A binder at this site on the amphi-Trp domain-containing protein from Rhodobacterales faces mixed chemistry: a helix bearing both nonpolar side chains and lysines, a strand with backbone groups available for hydrogen bonding, and an acidic loop. The binder here is a nanobody, numbered sequentially along its chain, as is the target. All structures and binding outcomes below come from computation, and none has been measured.

Target sequence: MDHPDGKFLHESLQDRKSVKALLEALTKAIGKGELTLNDDDNALTLPLDKLLSLMIKADRTDGRCSVDIRLTWTEQASAAAKKTNPSVS

Starting nanobody: QVQLVESGGGLVQAGDSLRLSCAASGRTSSRNPMGWFRQALGKEREFVAVISGSEGSTYYTDSVKGRFTISRDNAKNTVYLQMNSLKPEDTAVYYCARQDIEISDDYYNEDLYRYWGQGTQVTVSS

Computed backbone of the complex, before any changes:
Amino acid sequence: MDHPDGKFLHESLQDRKSVKALLEALTKAIGKGELTLNDDDNALTLPLDKLLSLMIKADRTDGRCSVDIRLTWTEQASAAAKKTNPSVS
Amino acid sequence: QVQLVESGGGLVQAGDSLRLSCAASGRTSSRNPMGWFRQALGKEREFVAVISGSEGSTYYTDSVKGRFTISRDNAKNTVYLQMNSLKPEDTAVYYCARQDIEISDDYYNEDLYRYWGQGTQVTVSS
């Protein structure tokens, strides 16, 4: 079943225990092959492909640290089944 | 920001029923998962039940399935736990809890619950 296009953004201040729990939930979703994200304002469902591009970038500059993790993929069912075939005159 | 207040606990006999209530106030919406955990004396706190966000799906730990029912009144920002056929092993402090963000269906991990009530005691005598 097709999922609508959309965006999801969440920003919050979390302690390490909460961040760990959120990443564990994300990890489980990746293993199941579907990620659903909901909060008070937003919802998004992302079916995962078997093959994912992973990028990890990290920086430490003047005591300021960051880690960026990006996963990208094209929906496998979308690649095989998502054909828009309306007759357009 | 979100405050959760439980009520409805008490002392009952085995086989009795109780209904717990959890009223949410502050910055809240009916779309985030809310549920119940319990902690018996000397044990770790454990998941009992949750009602999920947008679809209102319900999930229960195995030991309470068929006996406990969770429901939500969105107009009152209140979640209920109807506890039927109570057993002495249901004796515990029951805590209401709410997640800030729902990531798929991971409801068992208490570290995903940002807001907690003070707890209400349920005691079931044999």

Every mutation is in the nanobody. Each variant is compared with the parent sequence, meaning the best design up to that point.

## Variant 1: positions 104 and 106

Changing serine 104 to alanine and aspartate 106 to tyrosine, both in CDR3, is predicted to leave binding about the same. Ala104 keeps the backbone pairing with target Thr36 but replaces serine's side-chain hydrogen bond with packing. Tyr106 rests against target Ala25 and Lys28, giving up the salt bridge to that lysine. New packing may offset the lost polar contacts. The parent sequence stays.

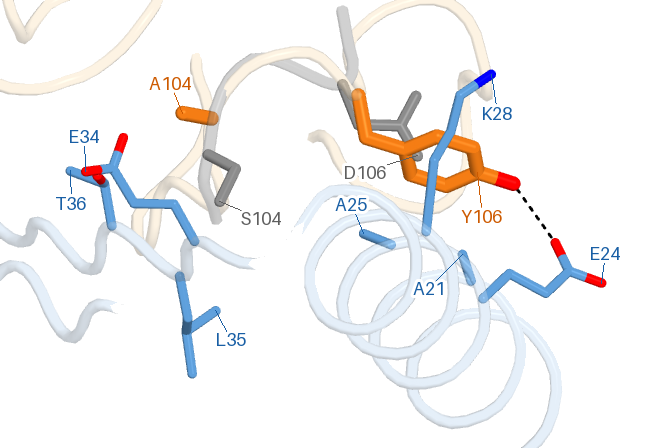
Serine 104 to alanine and aspartate 106 to tyrosine near target Ala25, Lys28 and Thr36, with old side chains gray, new ones orange and target residues blue. The close-ups each come from a single predicted structure, whose polar contacts are dashed; the discussion ignores those that don't recur across predictions.

## Variant 2: position 103

Mutating isoleucine 103 to leucine is predicted to impair binding. The isoleucine sits against target Leu22, Ala25 and Leu37, between helix and strand, whereas the variant cannot be placed reliably. Both residues are equally large and nonpolar, so branching shape probably matters here.

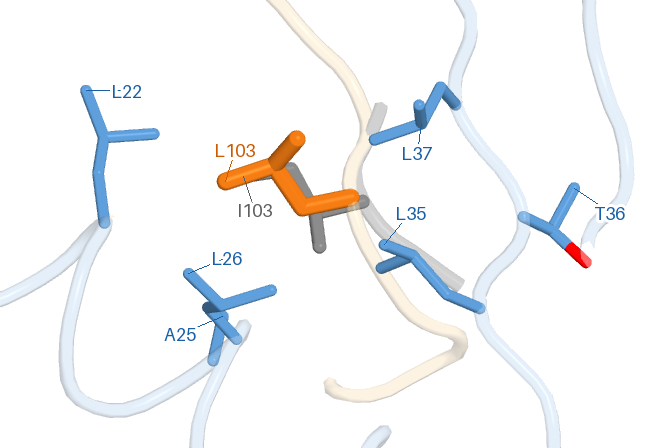
Isoleucine 103 to leucine, with target Leu22, Ala25 and Leu37.

## Variant 3: position 101

Replacing isoleucine 101 with arginine is predicted to impair binding. The CDR3 isoleucine contacts the rings of target Phe8 and His10, and the variant has no dependable bound structure. A long, charged side chain plausibly suits this patch poorly.

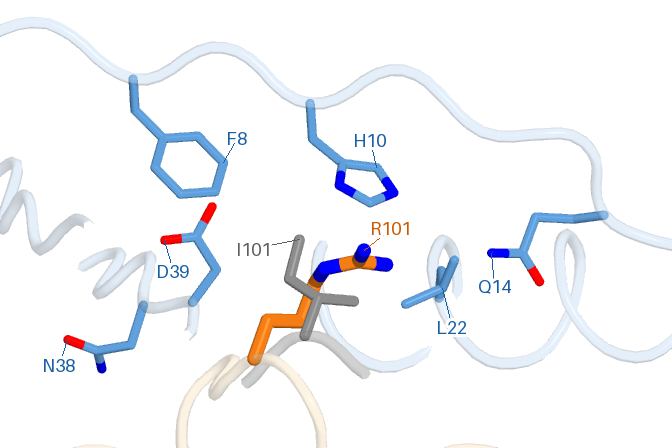
Isoleucine 101 to arginine, with target Phe8, His10 and Leu22.

## Variant 4: positions 98 and 103

Together, arginine 98 to serine and isoleucine 103 to valine are predicted to impair binding. The variant's placement is uncertain. Serine cannot reproduce the arginine's salt bridge with target Asp40, and valine offers less surface to target Leu22, Ala25 and Leu37. Either change could be responsible.

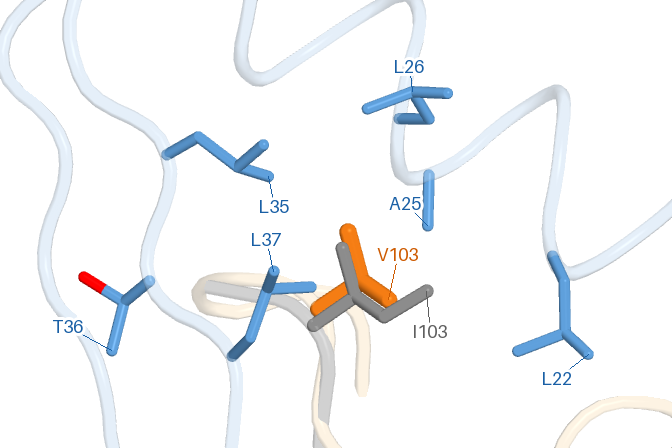
Isoleucine 103 to valine, with target Leu22, Ala25 and Leu37.

## Variant 5: positions 101 and 112

The combination of isoleucine 101 to glutamine and leucine 112 to aspartate is predicted to impair binding. No reliable complex emerges. In the parent sequence, Ile101 meets target Phe8 and His10, while Leu112 in CDR3 covers target Ala21, Leu22 and Ala25. Burying polar groups on these surfaces would likely cost hydration with little return.

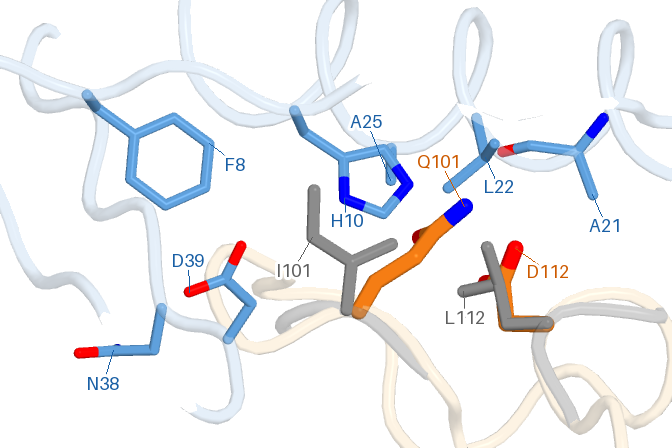
Isoleucine 101 to glutamine and leucine 112 to aspartate, overlaid on the earlier design's pose near target Phe8, His10 and Leu22.

## Variant 6: position 102

Mutating glutamate 102 to alanine is predicted to improve binding. Both residues pair with target Asn38 through the backbone, so the carboxylate appears dispensable, and removing it may ease repulsion from the target's acidic loop. In CDR1, Ser29 gains a backbone hydrogen bond to target Asp40 and Arg31 settles against target Asn38 and Ala43, although binder Asp105 loses its salt bridge to target Lys32. This variant becomes the parent sequence.

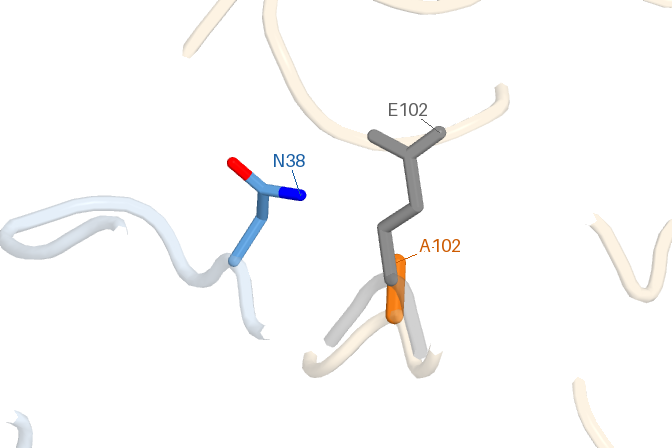
Glutamate 102 to alanine, beside target Asn38.

## Variant 7: position 104

Changing serine 104 to arginine is predicted to impair binding severely. Serine's backbone and hydroxyl both bond to the backbone of target Thr36, while the arginine variant has no trustworthy placement. Its bulk may disturb the strand pairing, and its charge may conflict with target Lys28 and Lys32.

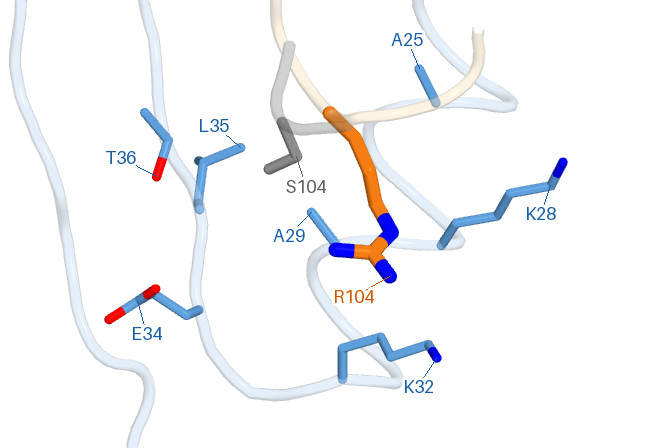
Serine 104 to arginine, with target Lys28, Lys32 and Thr36.

## Variant 8: positions 101 and 106

Isoleucine 101 to aspartate, combined with aspartate 106 to tyrosine, is predicted to impair binding greatly. The bound arrangement is unresolved. Tyr106 was tolerated in variant 1, so the likelier cause is Asp101, which puts a charge where isoleucine lies against target Phe8, His10 and, in this parent sequence, Leu22.

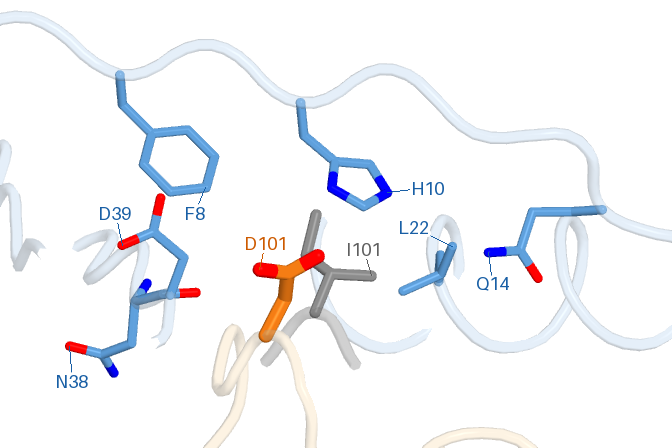
Isoleucine 101 to aspartate, with target Phe8, His10 and Leu22.

## Variant 9: positions 27 and 98

Changing arginine 27 to proline in CDR1 and arginine 98 to glutamine in CDR3 is predicted to impair binding. Their salt bridges to target Asp41 and Asp40, respectively, disappear. Pro27 only grazes target Asp40, and Gln98 makes no persistent contact. Binder Asn32 gains a hydrogen bond and Asp105 regains its salt bridge, but these apparently cannot replace positive charge facing the acidic loop.

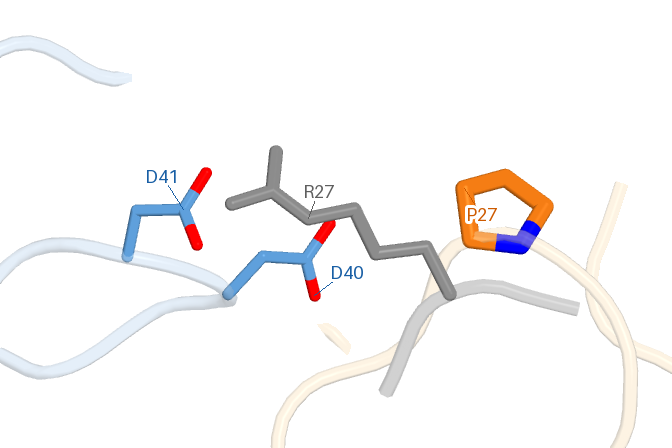
Arginine 27 to proline, near target Asp40 and Asp41.

## Variant 10: positions 28 and 104

With threonine 28 to histidine and serine 104 to lysine, the changes are predicted to impair binding sharply. The variant cannot be positioned with confidence. Thr28 in CDR1 only brushes target Asp40, whereas Ser104 bonds to target Thr36. The parallel with arginine suggests that a long, positive side chain at 104 is the main problem.

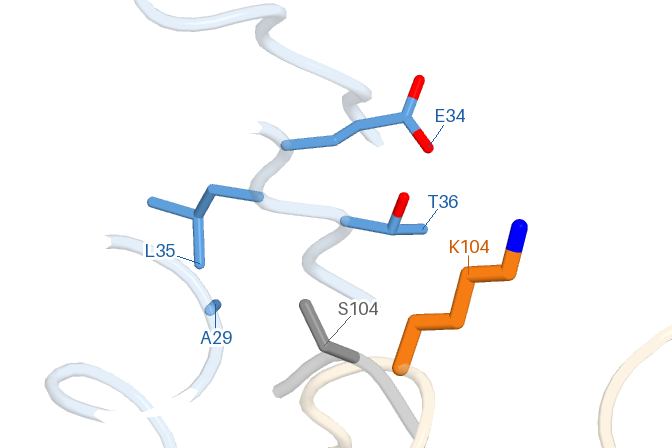
Serine 104 to lysine, with target Glu34, Leu35 and Thr36.

## Variant 11: positions 101 and 106

Mutating isoleucine 101 to leucine and aspartate 106 to glutamate is predicted to improve binding. Leu101 retains the contacts with target Phe8, His10 and Leu22. Glu106 keeps the contact with target Ala25 and the salt bridge to Lys28, and now also packs along that lysine, presumably through its extra methylene. The individual contributions are unknown, and both mutations enter the parent sequence.

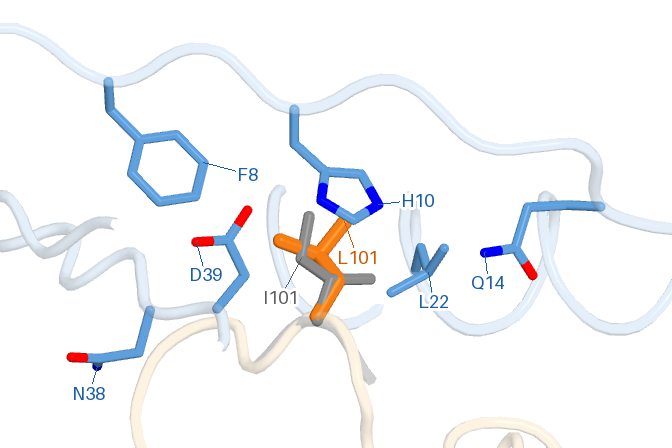
Isoleucine 101 to leucine, with target Phe8, His10 and Leu22.

## Variant 12: positions 103 and 106

Isoleucine 103 to leucine with glutamate 106 to valine is predicted to impair binding substantially. Leu103 still reaches target Leu22 and Leu37 but loses Ala25, consistent with the shape mismatch inferred in variant 2. Val106 touches target Ala25 and Lys28 without a salt bridge, and binder Asp111 loses its bridge to target Lys17.

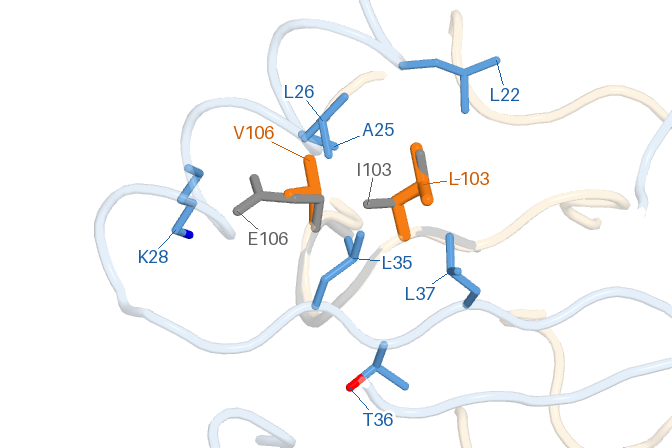
Isoleucine 103 to leucine and glutamate 106 to valine, with target Leu22, Ala25, Lys28 and Leu37.

## Variant 13: position 31

Mutating arginine 31 to asparagine is predicted to impair binding. The arginine lies against target Asn38 and Ala43 and hydrogen-bonds to the backbone of Asp39, while asparagine holds no lasting contact. Both reach and positive charge probably help at this acidic loop.

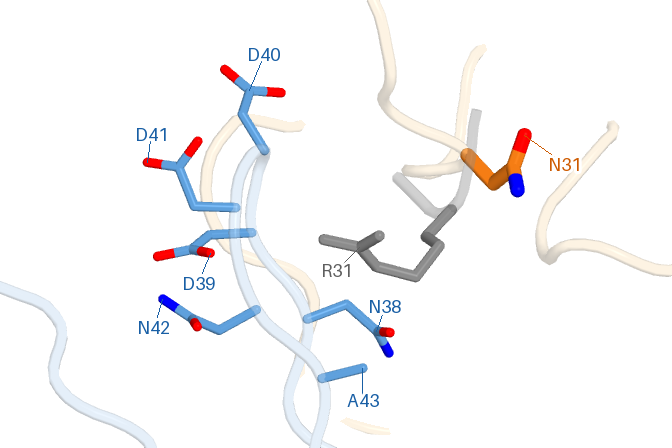
Arginine 31 to asparagine, with target Asn38, Asp39 and Ala43.

## Variant 14: positions 103 and 106

Changing isoleucine 103 to threonine and glutamate 106 to aspartate is predicted to impair binding heavily. No dependable complex results. Aspartate paired with target Lys28 in earlier designs, so suspicion falls on threonine, which is smaller than isoleucine and brings a hydroxyl toward target Leu22, Ala25 and Leu37.

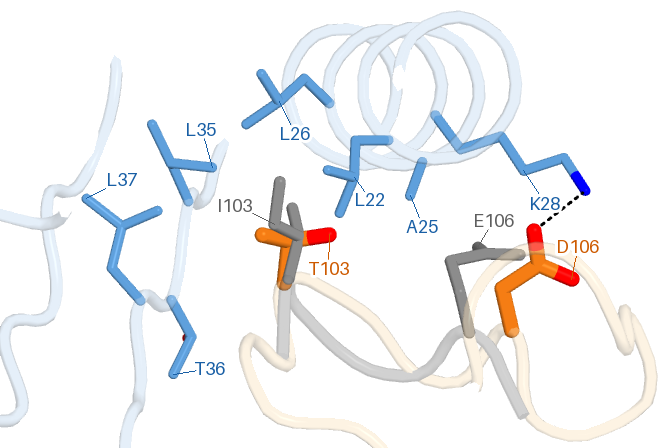
Isoleucine 103 to threonine and glutamate 106 to aspartate, with target Leu22, Lys28 and Leu37.

## Variant 15: positions 29 and 101

The pairing of serine 29 to threonine with leucine 101 to methionine is predicted to impair binding markedly. Thr29 still touches target Asp40 but loses its backbone hydrogen bond. Met101 keeps target Phe8 and His10 but not Leu22, and binder Arg31 and Asn32 stop packing against target Asn38. Both loops appear to loosen, so neither mutation can be singled out.

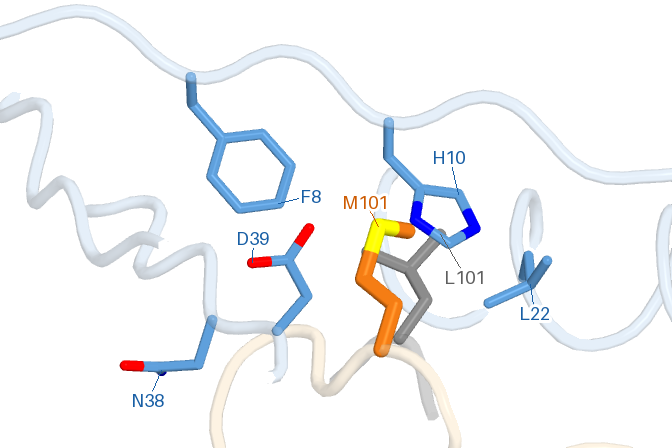
Leucine 101 to methionine, with target Phe8, His10 and Leu22.

## Variant 16: positions 32 and 111

Mutating asparagine 32 to leucine in CDR1 and aspartate 111 to tyrosine in CDR3 is predicted to improve binding. Leu32 extends asparagine's contacts with target Asn38 and Asp39 to Asp40. Tyr111 still lies against target Lys17, without the salt bridge. Larger, less polar side chains may cover these surfaces better, although binder Arg31 loses its packing against target Asn38 and Ala43. Both mutations join the parent sequence, with their separate effects unresolved.

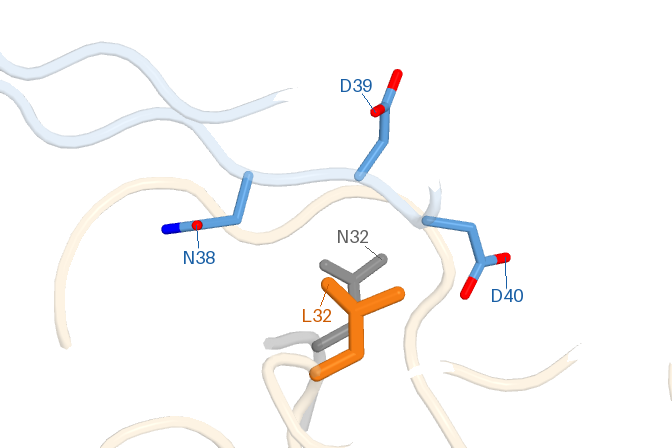
Asparagine 32 to leucine, with target Asn38, Asp39 and Asp40.

## Variant 17: position 54

Changing serine 54 to glycine is predicted to leave binding essentially unchanged. Neither residue at this CDR2 position holds a contact with the target, and binder Ser29 merely trades packing against target Asp40 for a hydrogen bond. The parent sequence is retained.

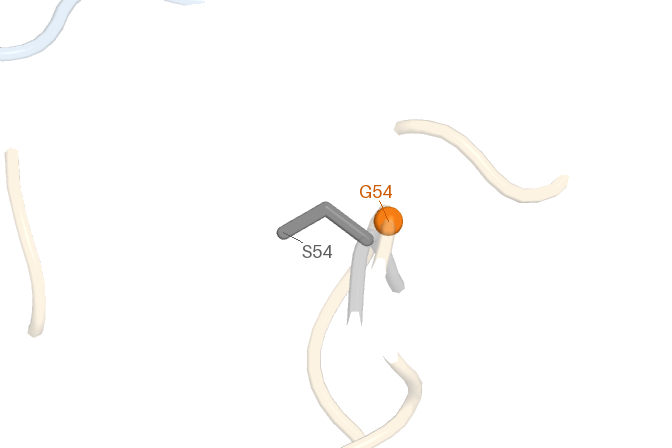
Serine 54 to glycine, with no target residue near enough to draw.

## Variant 18: positions 101 and 112

Leucine 101 to valine, together with leucine 112 to proline, is predicted to impair binding severely. The shorter Val101 keeps target His10 and Leu22 but loses Phe8. Pro112 touches target Ser18 instead of Ala21 and Leu22, and may also distort CDR3. Reduced nonpolar coverage is a likely explanation.

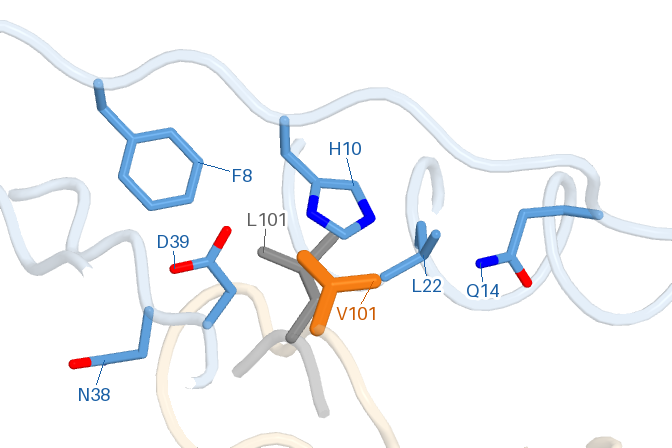
Leucine 101 to valine, with target Phe8, His10 and Leu22.

## Variant 19: positions 100 and 112

Changing aspartate 100 to threonine and leucine 112 to phenylalanine is predicted to impair binding greatly. Position 100 in CDR3 only skims the target before and after. Phe112 keeps target Ala21 and Leu22 and adds Ala25, while binder Glu106 and Ser29 lose packing against target Lys28 and Asp40, respectively. These modest shifts do not explain so large an effect.

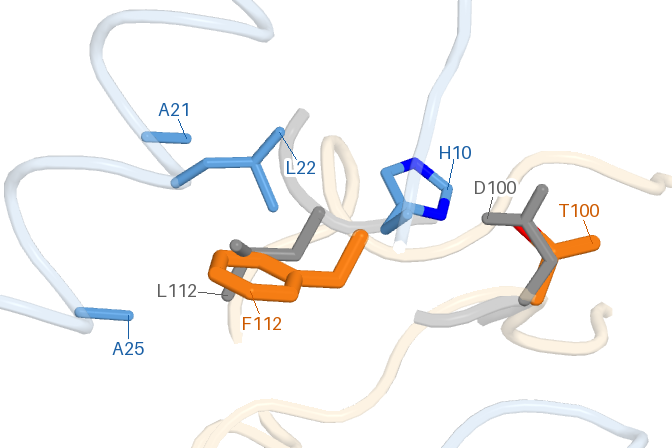
Aspartate 100 to threonine and leucine 112 to phenylalanine, with target His10, Ala21, Leu22 and Ala25.

## The resulting design

Variant 16 is the best overall, carrying Leu32, Leu101, Ala102, Glu106 and Tyr111. It is predicted to bind far better than the starting nanobody, with moderate confidence in the modelled interface.

Final nanobody: QVQLVESGGGLVQAGDSLRLSCAASGRTSSRLPMGWFRQALGKEREFVAVISGSEGSTYYTDSVKGRFTISRDNAKNTVYLQMNSLKPEDTAVYYCARQDLAISDEYYNEYLYRYWGQGTQVTVSS

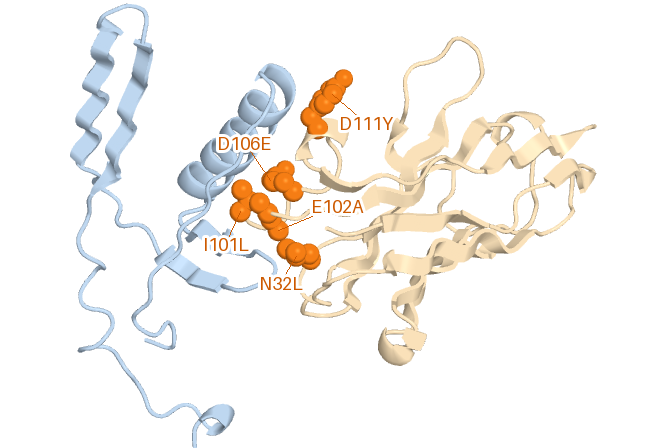
The final complex, with the target pale blue, the binder pale orange and side chains that differ from the start as orange spheres.

The predictions favor a CDR3 that pairs with the target strand while covering the neighboring nonpolar surface. That means isoleucine at binder position 103 against target Leu22, Ala25, Leu26 and Leu37, leucine or isoleucine at 101 against target Phe8, His10 and Leu22, and leucine at 112 on the helix. Small side chains suit the pairing backbone, with alanine at 102 and serine, or possibly alanine, at 104.

At the target's acidic loop, the predictions favor keeping binder Arg27, Arg31 and Arg98, though only Arg31 is tested alone. Binder Leu32, Glu106 and Tyr111 are supported as members of paired mutations, and salt bridges to the target's helical lysines appear replaceable. The changes to avoid are polar or charged residues at 101, 103 and 112, long positive side chains at 104, and even conservative reshaping of Ile103.